User: An arginine sits among a lysine and several hydrophobic side chains on a β-sheet of a deer galectin. How does this 68-residue minibinder meet it?

Target: MDSLPIPYHQSVSLTVGYMVKLKANVQCPCGNNPEFVVDFCTGIGEGNSIAFHFRVYTNSAVVMNSFQEGEWQEEKRVFSDLFTPGQPFELRFLVLENGYQVFVNNKSTYLFAHRLPLQSVKMLEVRGDIVLTSVDTL

Starting binder: MDKEKALRIFKEYKEGKLSAEDFIDKTALFAYHQFGPEPLIAALNGDEESFKEFLKELEKKLEELEKQ

In silico complex, binder last:
């Protein structure tokens, strides 16, 4: 059972109905509060935007935002205890006309409305305290 | 295009090469276009009855398309 390299990058081209499925677990380092990020962005590095930033602070919160023209936009923060360090989980991101529908395991949990055109997303990035075992796309 | 992919995935599923969950995940784009988002979201949301009903409707639709 090999893990994928972190940070993980993959080219994507989003359409309504597109789905990304991640299989992973949160690293369990002593003395740390693990966190990880999934970004749907226009590209990697300076000058690019993040259409959907999905950050998990384990046993605390999920934070969702967008990054446009060098600035973070309005943060959406929701309490979450769905990500137990060391336990496998599945994340699904389903692209709808109105936004990204997120499923944690078998539960629809978050909806993030589109702020940038979904067609502007060209890259998926996964980073942080995560052991990523697979990424499946349409 | 997504129809052709969905039919290939359906063949693999019927041959026992895919779980029902994998079959639905891999045909999500097709299913979205055929049934809209709500049945797909319900099936993915862990409700066993919604999942089974959606699977039956998806199979029925793909069987119909195989005969065209």
């Amino acid at each position: 059972m090999d893990s994928l390299p972190i940070p993980y990058h993959q080219s994507v081209s989003l359409t309504v109905g597109y789905m990304v499925k991640l299989k992973a677990n949160v690293q369990c380092p002593c003395g740390n509060n693990p966190e990880f990020v999934v970004d749907f962005c226009t590209g990697i590095g300076e000058g690019n935007s993040i259409a959907f930033h999905f950050r998990v602070y384990t046993n605390s919160a999920v934070v969702m935002n967008s990054f446009q023209e060098g600035e973070w936009q309005e943060e959406k923060r929701v309490f979450s205890d769905l990500f137990t360090p060391g336990q496998p989980f599945e994340l699904r991101f389903l692209v709808l006309e109105n936004g990204y529908q997120v499923f944690v395991n078998n539960k629809s949990t978050y909806l993030f409305a589109h702020r940038l055109p979904l067609q502007s997303v060209k890259m998926l990035e996964v980073r942080g305290d995560i052991v990523l075992t697979s990424v499946d796309t349409l | 295009m997504d129809k052709e992919k969905a039919l290939r995935i359906f063949k693999e599923y019927k041959e026992g090469k895919l779980s029902a969950e994998d079959f639905i995940d891999k045909t999500a784009l097709f299913a979205y276009h055929q049934f809209g988002p709500e049945p797909l979201i319900a099936a993915l949301n862990g409700d066993e009855e919604s999942f089974k009903e959606f699977l039956k409707e998806l199979e029925k639709k793909l069987e119909e398309l195989e005969k065209q």

Model: That arginine, the target's R92, and nearby K21 form salt bridges with E21 and D25 on the binder's second helix. The binder's third helix lays L40, I41 and L44 over the target's L94, L96 and F103, and the following loop reaches the target's N106 to S108. The structures, and every gain, loss or tie, are computed rather than measured.

User: Each round mutates the parent sequence, the best design so far. What does N45L do in that loop?

Model: Predicted affinity is about the same, so the parent stays. N45 hydrogen-bonds to the target's S108. Leucine cannot, but rests against F103, S108 and T109, which may offset that loss and a broken backbone hydrogen bond between the binder's G46 and the target's N106.

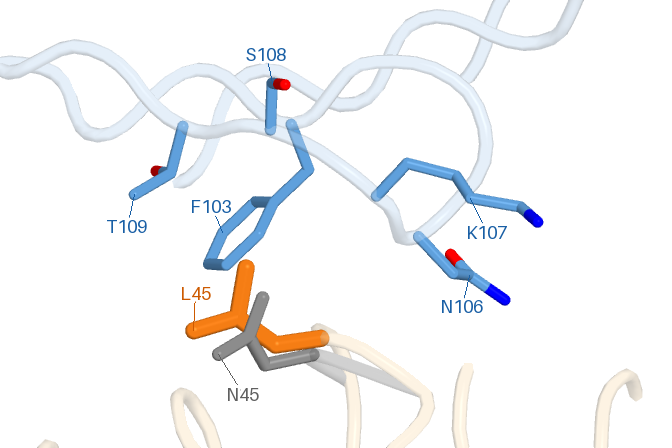
N45L near the target's F103 and S108, with the old side chain gray, the new one orange and target residues blue. The close-ups each come from a single predicted structure, whose polar contacts are dashed; the description keeps to bonds found in a majority of the models.

User: And D25E, in the second helix?

Model: Computed binding goes down. D25 lies against the target's M19 while pairing with K21 and R92, but the glutamate variant has no reliable placement. The charge is unchanged, so side-chain length probably matters.

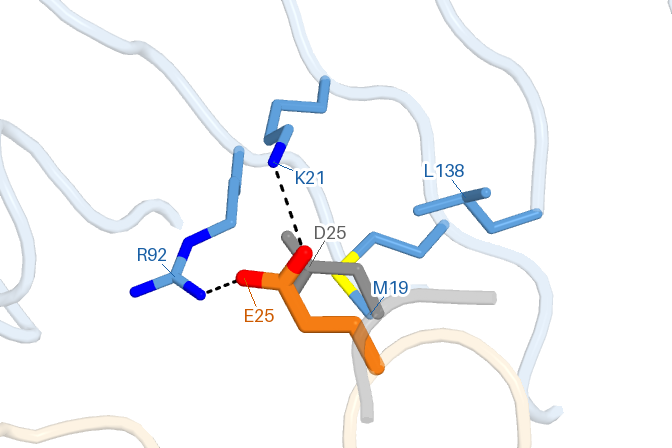
D25E with the target's M19, K21 and R92.

User: What about D25P/K26F?

Model: It comes out far behind in the prediction, with no trustworthy pose. Proline removes the salt-bridging acid and tends to disrupt helices, a plausible cause. K26 only grazes the target's L138, and its mutation cannot be judged separately here.

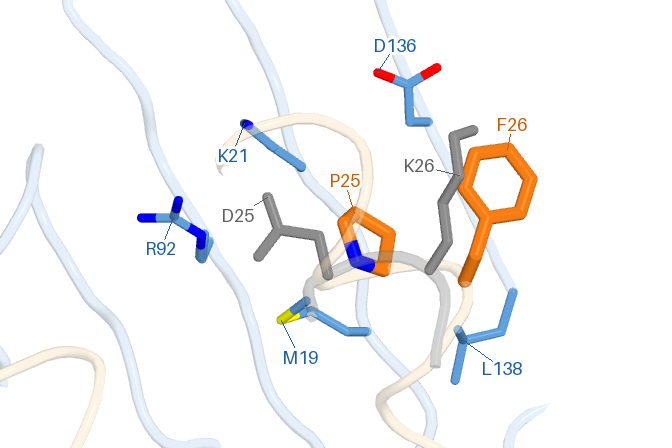
D25P/K26F overlaid on the parent's pose, near the target's K21, R92 and L138.

User: How does L29S/N45S fare?

Model: Predicted affinity is much higher, and this becomes the parent. L29 leaned on the target's G17, and N45 on K107 and S108, whereas both serines make only glancing contact. The binder's Y32 gains a hydrogen bond to the target's E97 backbone. Smaller side chains may let the helices settle more closely, though neither mutation can take the credit alone.

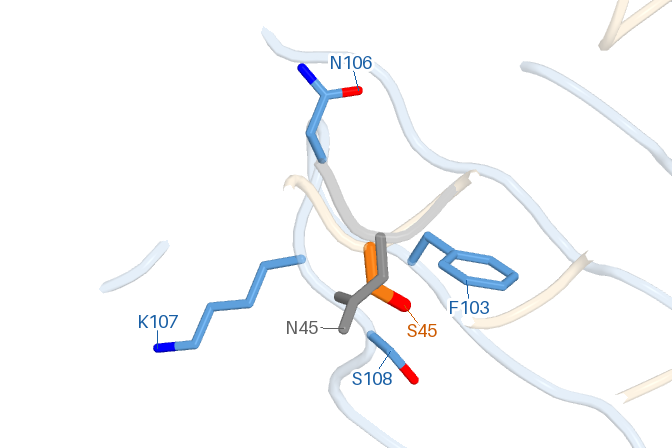
N45S with the target's F103, N106, K107 and S108.

User: What happens with P37K/G46F?

Model: This is a far poorer predicted binder. Lysine, in the third helix, presses on the target's L96, which proline only brushed, and the binder's I41 loses that contact. Phenylalanine touches N106 but forfeits glycine's backbone hydrogen bond to it, perhaps because the loop needs glycine's flexibility. Y32 also loses its new hydrogen bond.

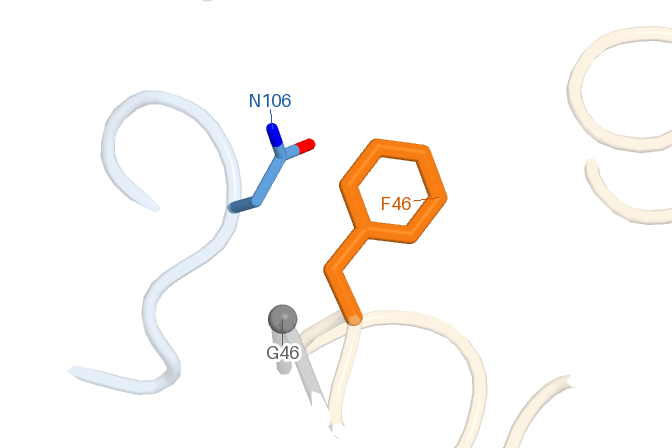
G46F beside the target's N106.

User: And D25N/L40N?

Model: Computed binding drops sharply, and no dependable pose emerges. One asparagine removes the charge facing the target's K21 and R92, while the other puts a polar amide where leucine covered L94. Either could be responsible.

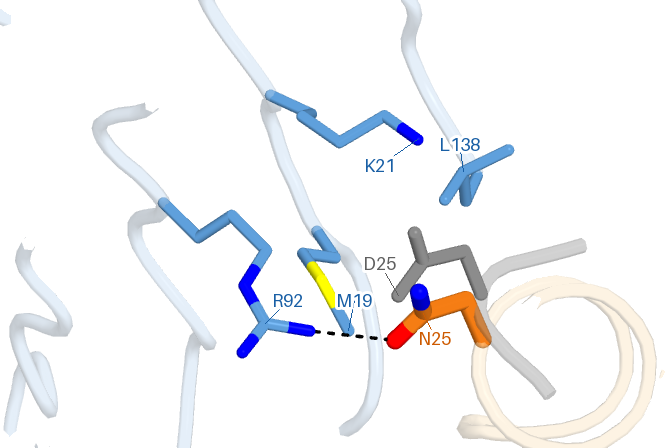
D25N with the target's M19, K21 and R92.

User: Back in the loop, what does S45T do?

Model: It is predicted to impair binding. Threonine sits more firmly than serine against the target's F103 and S108, but the G46 hydrogen bond to N106 disappears. The added methyl group may nudge the loop out of position.

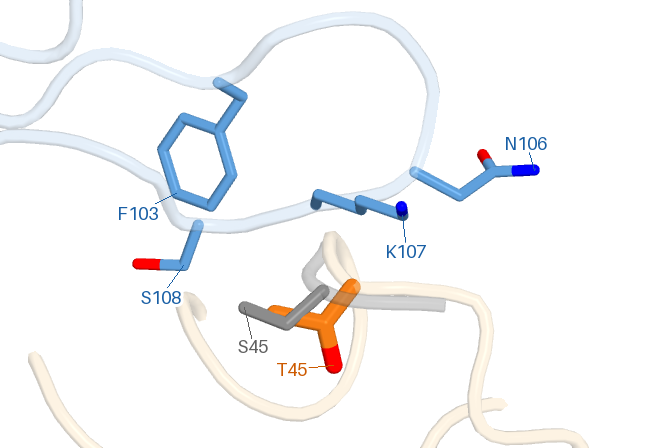
S45T among the target's F103, N106 and S108.

User: How about E21Q/L40P?

Model: Predicted affinity is much lower, and the placement is uncertain. Glutamine cannot keep E21's salt bridge to the target's R92. Proline replaces the leucine on L94 and may distort the third helix. The two effects are not separated.

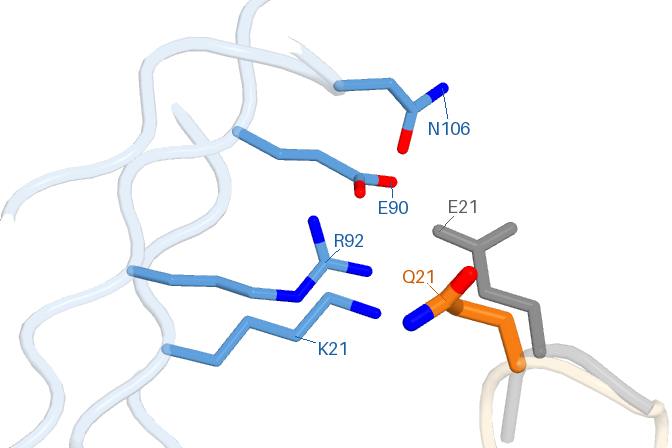
E21Q overlaid on the parent's pose, near the target's K21, E90 and R92.

User: And P37M/S45E?

Model: The pair falls far behind in the prediction. P37 and S45 touched the target only lightly, at L96 and around F103 and S108. Longer side chains might crowd those spots, but without a reliable pose this remains a guess.

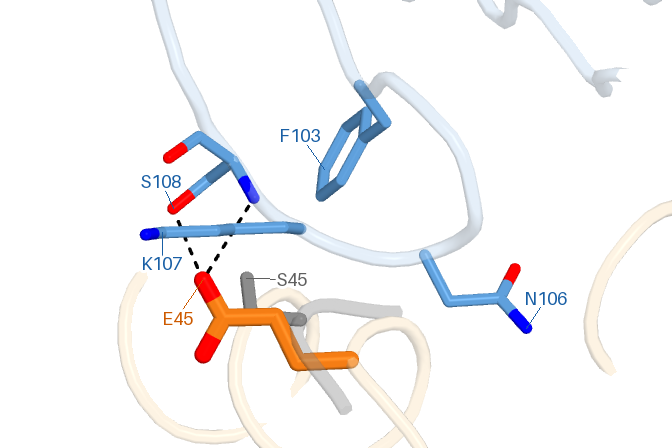
S45E with the target's F103, K107 and S108.

User: What comes of D25Y/L40F?

Model: Computed binding goes down steeply, with no settled pose. Tyrosine removes the acid that paired with the target's K21 and R92, and phenylalanine brings a rigid ring to leucine's place over L94. Lost charge, excess bulk or both could explain it.

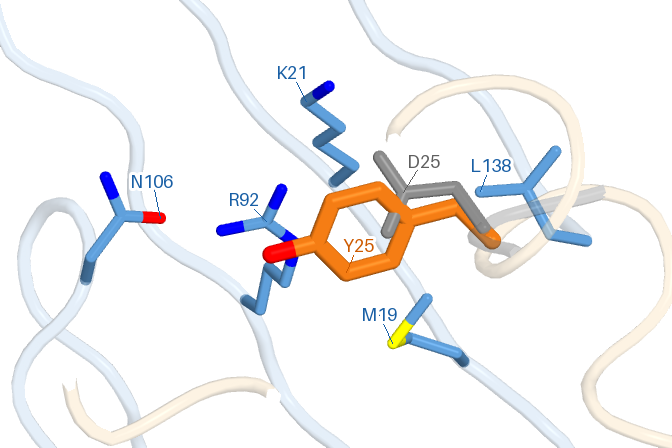
D25Y overlaid on the parent's pose, near the target's M19, K21 and R92.

User: What does A28V do in the second helix?

Model: It is predicted to improve binding and joins the parent sequence. Alanine merely skimmed the target's G17 and M19, while valine nestles against M19 and L138. Its two extra methyl groups likely fill a hydrophobic gap.

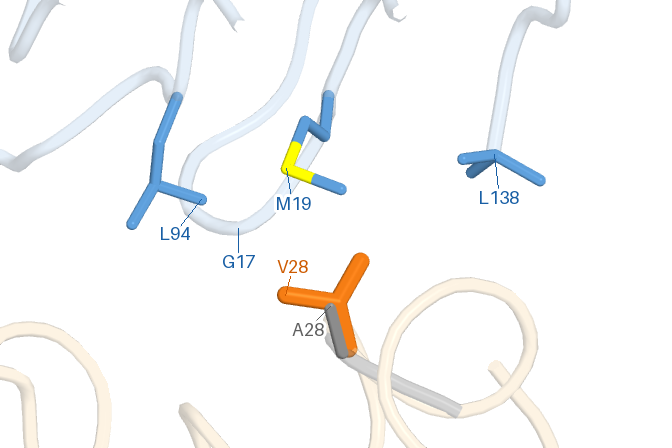
A28V with the target's G17, M19 and L138.

User: And P37K alone?

Model: Predicted affinity is lower. Lysine again makes more contact with the target's L96 than proline does, and I41 again loses its hold there. This suggests that lysine displaces a better hydrophobic partner.

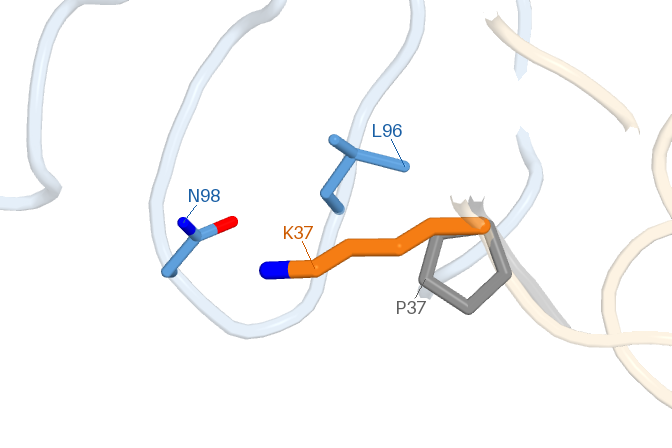
P37K beside the target's L96 and N98.

User: How does E21S do?

Model: Computed binding is essentially unchanged, and the parent keeps E21. Serine gives up the salt bridges to the target's K21 and R92, but the binder's D22 picks up K21. That, plus relief from repulsion by the target's E90, may balance the loss.

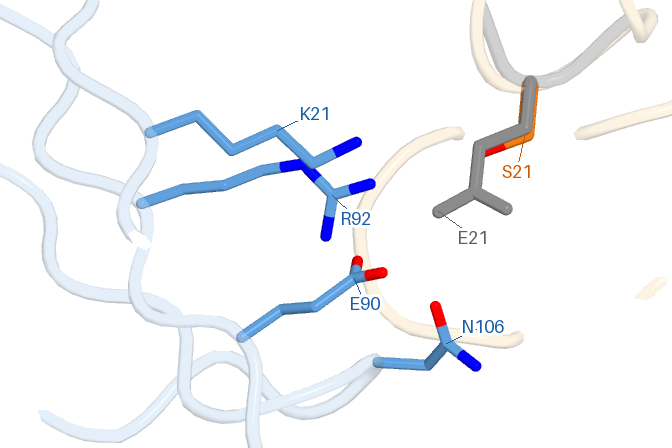
E21S with the target's K21, E90 and R92.

User: What about M1S/K26F?

Model: It comes out ahead in the prediction, and both mutations carry forward. Phenylalanine lies against the target's L138, which lysine hardly reached, and D22 gains a salt bridge to K21. Position 1 has no stable target contact either way, so K26F is the likelier contributor, although it is not isolated.

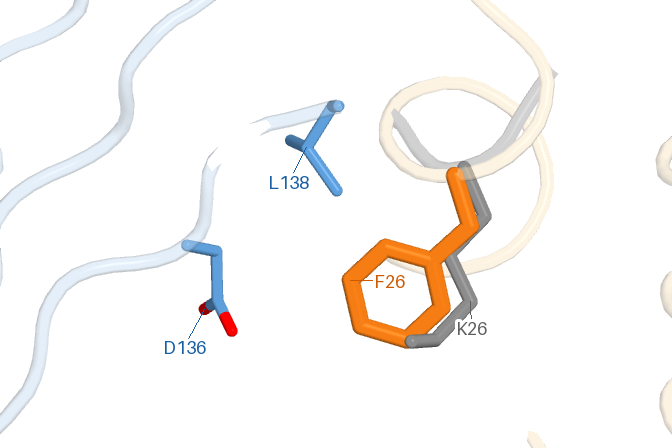
K26F beside the target's D136 and L138.

User: In the third helix, what does I41L do?

Model: It gives a poorer predicted binder. Leucine touches the same target residues as isoleucine, L96, Q101 and F103, but neighboring L40 loses contact with L94. The different branching may shift how the helix sits.

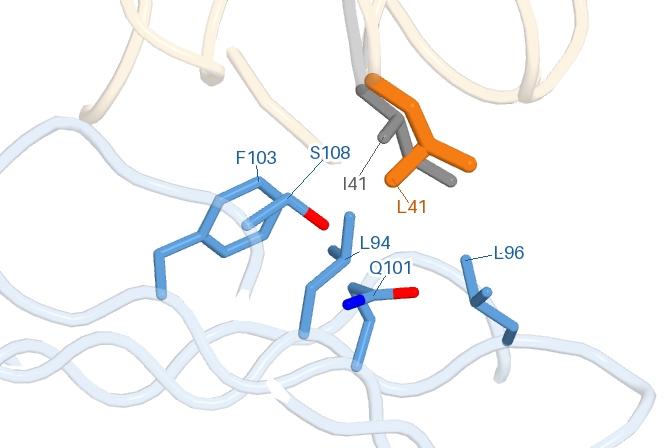
I41L among the target's L94, L96, Q101 and F103.

User: And Y32F/S45M?

Model: Predicted affinity is far lower. Phenylalanine keeps tyrosine's contacts with the target's V16, G17 and L96. Methionine pushes against F103 and S108, which serine only grazed, and E21 loses its salt bridge to K21. Crowding at 45 would fit the threonine result, but the missing tyrosine hydroxyl could also matter.

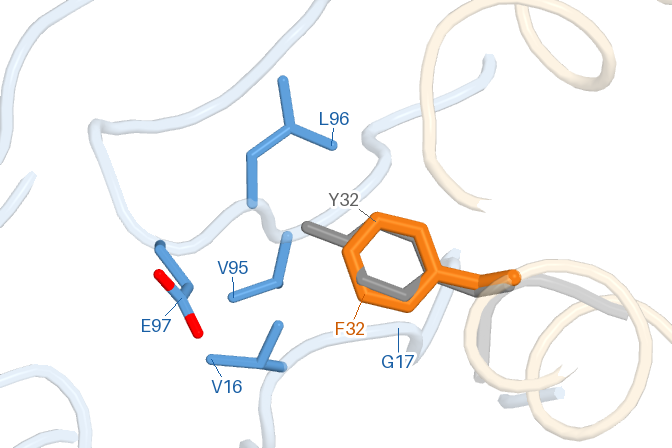
Y32F with the target's V16, G17, L96 and E97.

User: What happens with H33L/I41Y?

Model: Computed binding goes down a long way, leaving no credible pose. Leucine cannot make histidine's hydrogen bond to the target's V16 backbone, and tyrosine may be too large for isoleucine's seat on L96, Q101 and F103. Their shares are unknown.

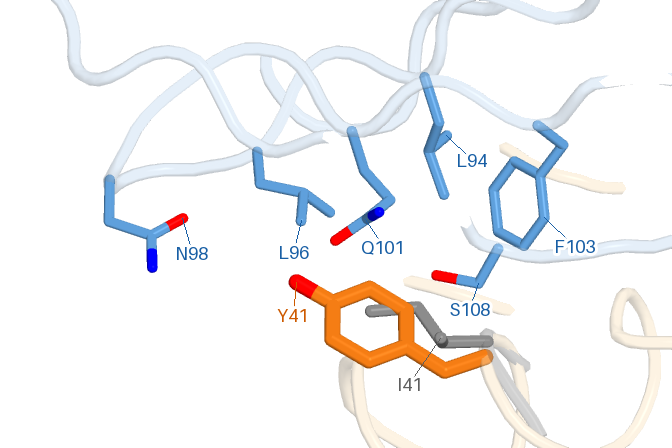
I41Y among the target's L96, Q101 and F103.

User: How about F26Y?

Model: It comes out about level in the prediction, so F26 stays. Both rings rest on the target's L138, and the hydroxyl appears to add little.

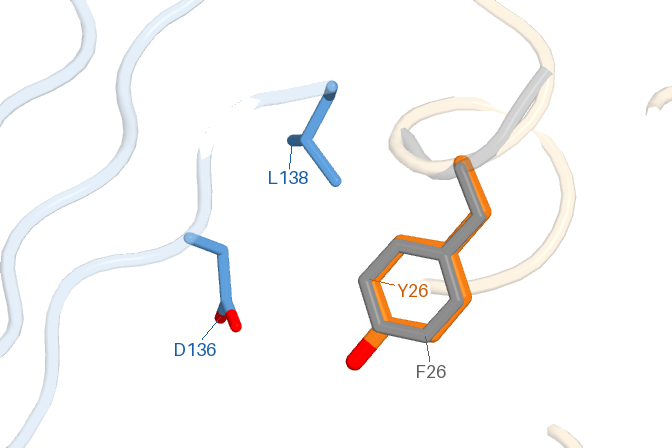
F26Y beside the target's D136 and L138.

User: And S45K?

Model: It is predicted to impair binding severely. Like serine, lysine only brushes the target's F103, N106 and K107, yet farther away the E21 salt bridge to K21 and the H33 hydrogen bond to V16 vanish. Local contacts do not explain this, though repulsion from K107 might shift the binder.

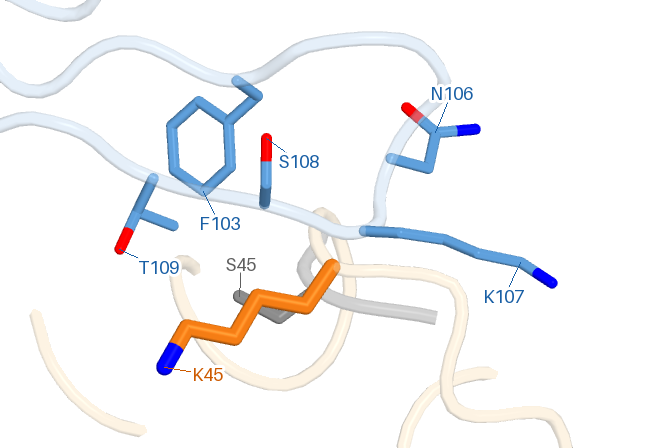
S45K with the target's F103, N106 and K107.

User: Which design is best overall?

Model: The parent carrying M1S/K26F/A28V/L29S/N45S. Its predicted affinity is much higher than the starting binder's, and its interface is modelled with confidence.

Final binder: SDKEKALRIFKEYKEGKLSAEDFIDFTVSFAYHQFGPEPLIAALSGDEESFKEFLKELEKKLEELEKQ

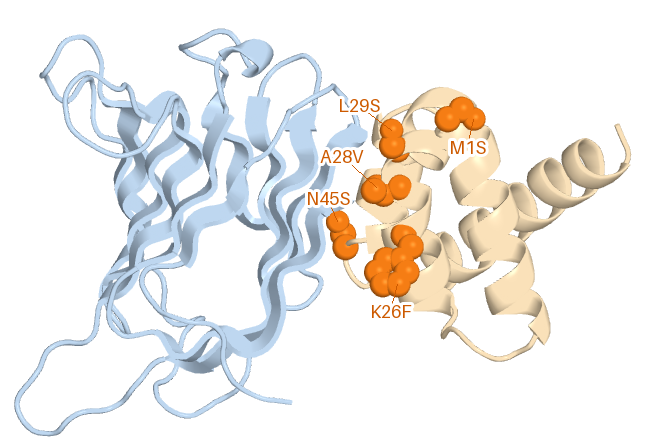
The final complex, with the target pale blue, the binder pale orange and side chains that differ from the start as orange spheres.

User: So what does this target want from a binder?

Model: The predictions favor a short acid at binder position 25, facing the target's K21 and R92. E21 and D22 support it, though E21 is replaceable. They favor valine at 28 against M19 and L138, and probably an aromatic ring at 26 on L138.

The best design also keeps Y32 and H33 by the target's V16, leucines at 40 and 44 on L94 and F103, and G46 for its backbone bond to N106, though none of these is tested alone. Isoleucine is preferred to leucine at 41, and serines at 29 and 45 together bring the largest predicted gain.

The predictions argue against replacing D25, putting lysine at 37, or enlarging S45, and proline within the contacting helices looks risky. Extra contact seems to pay only when it leaves neighboring interactions in place.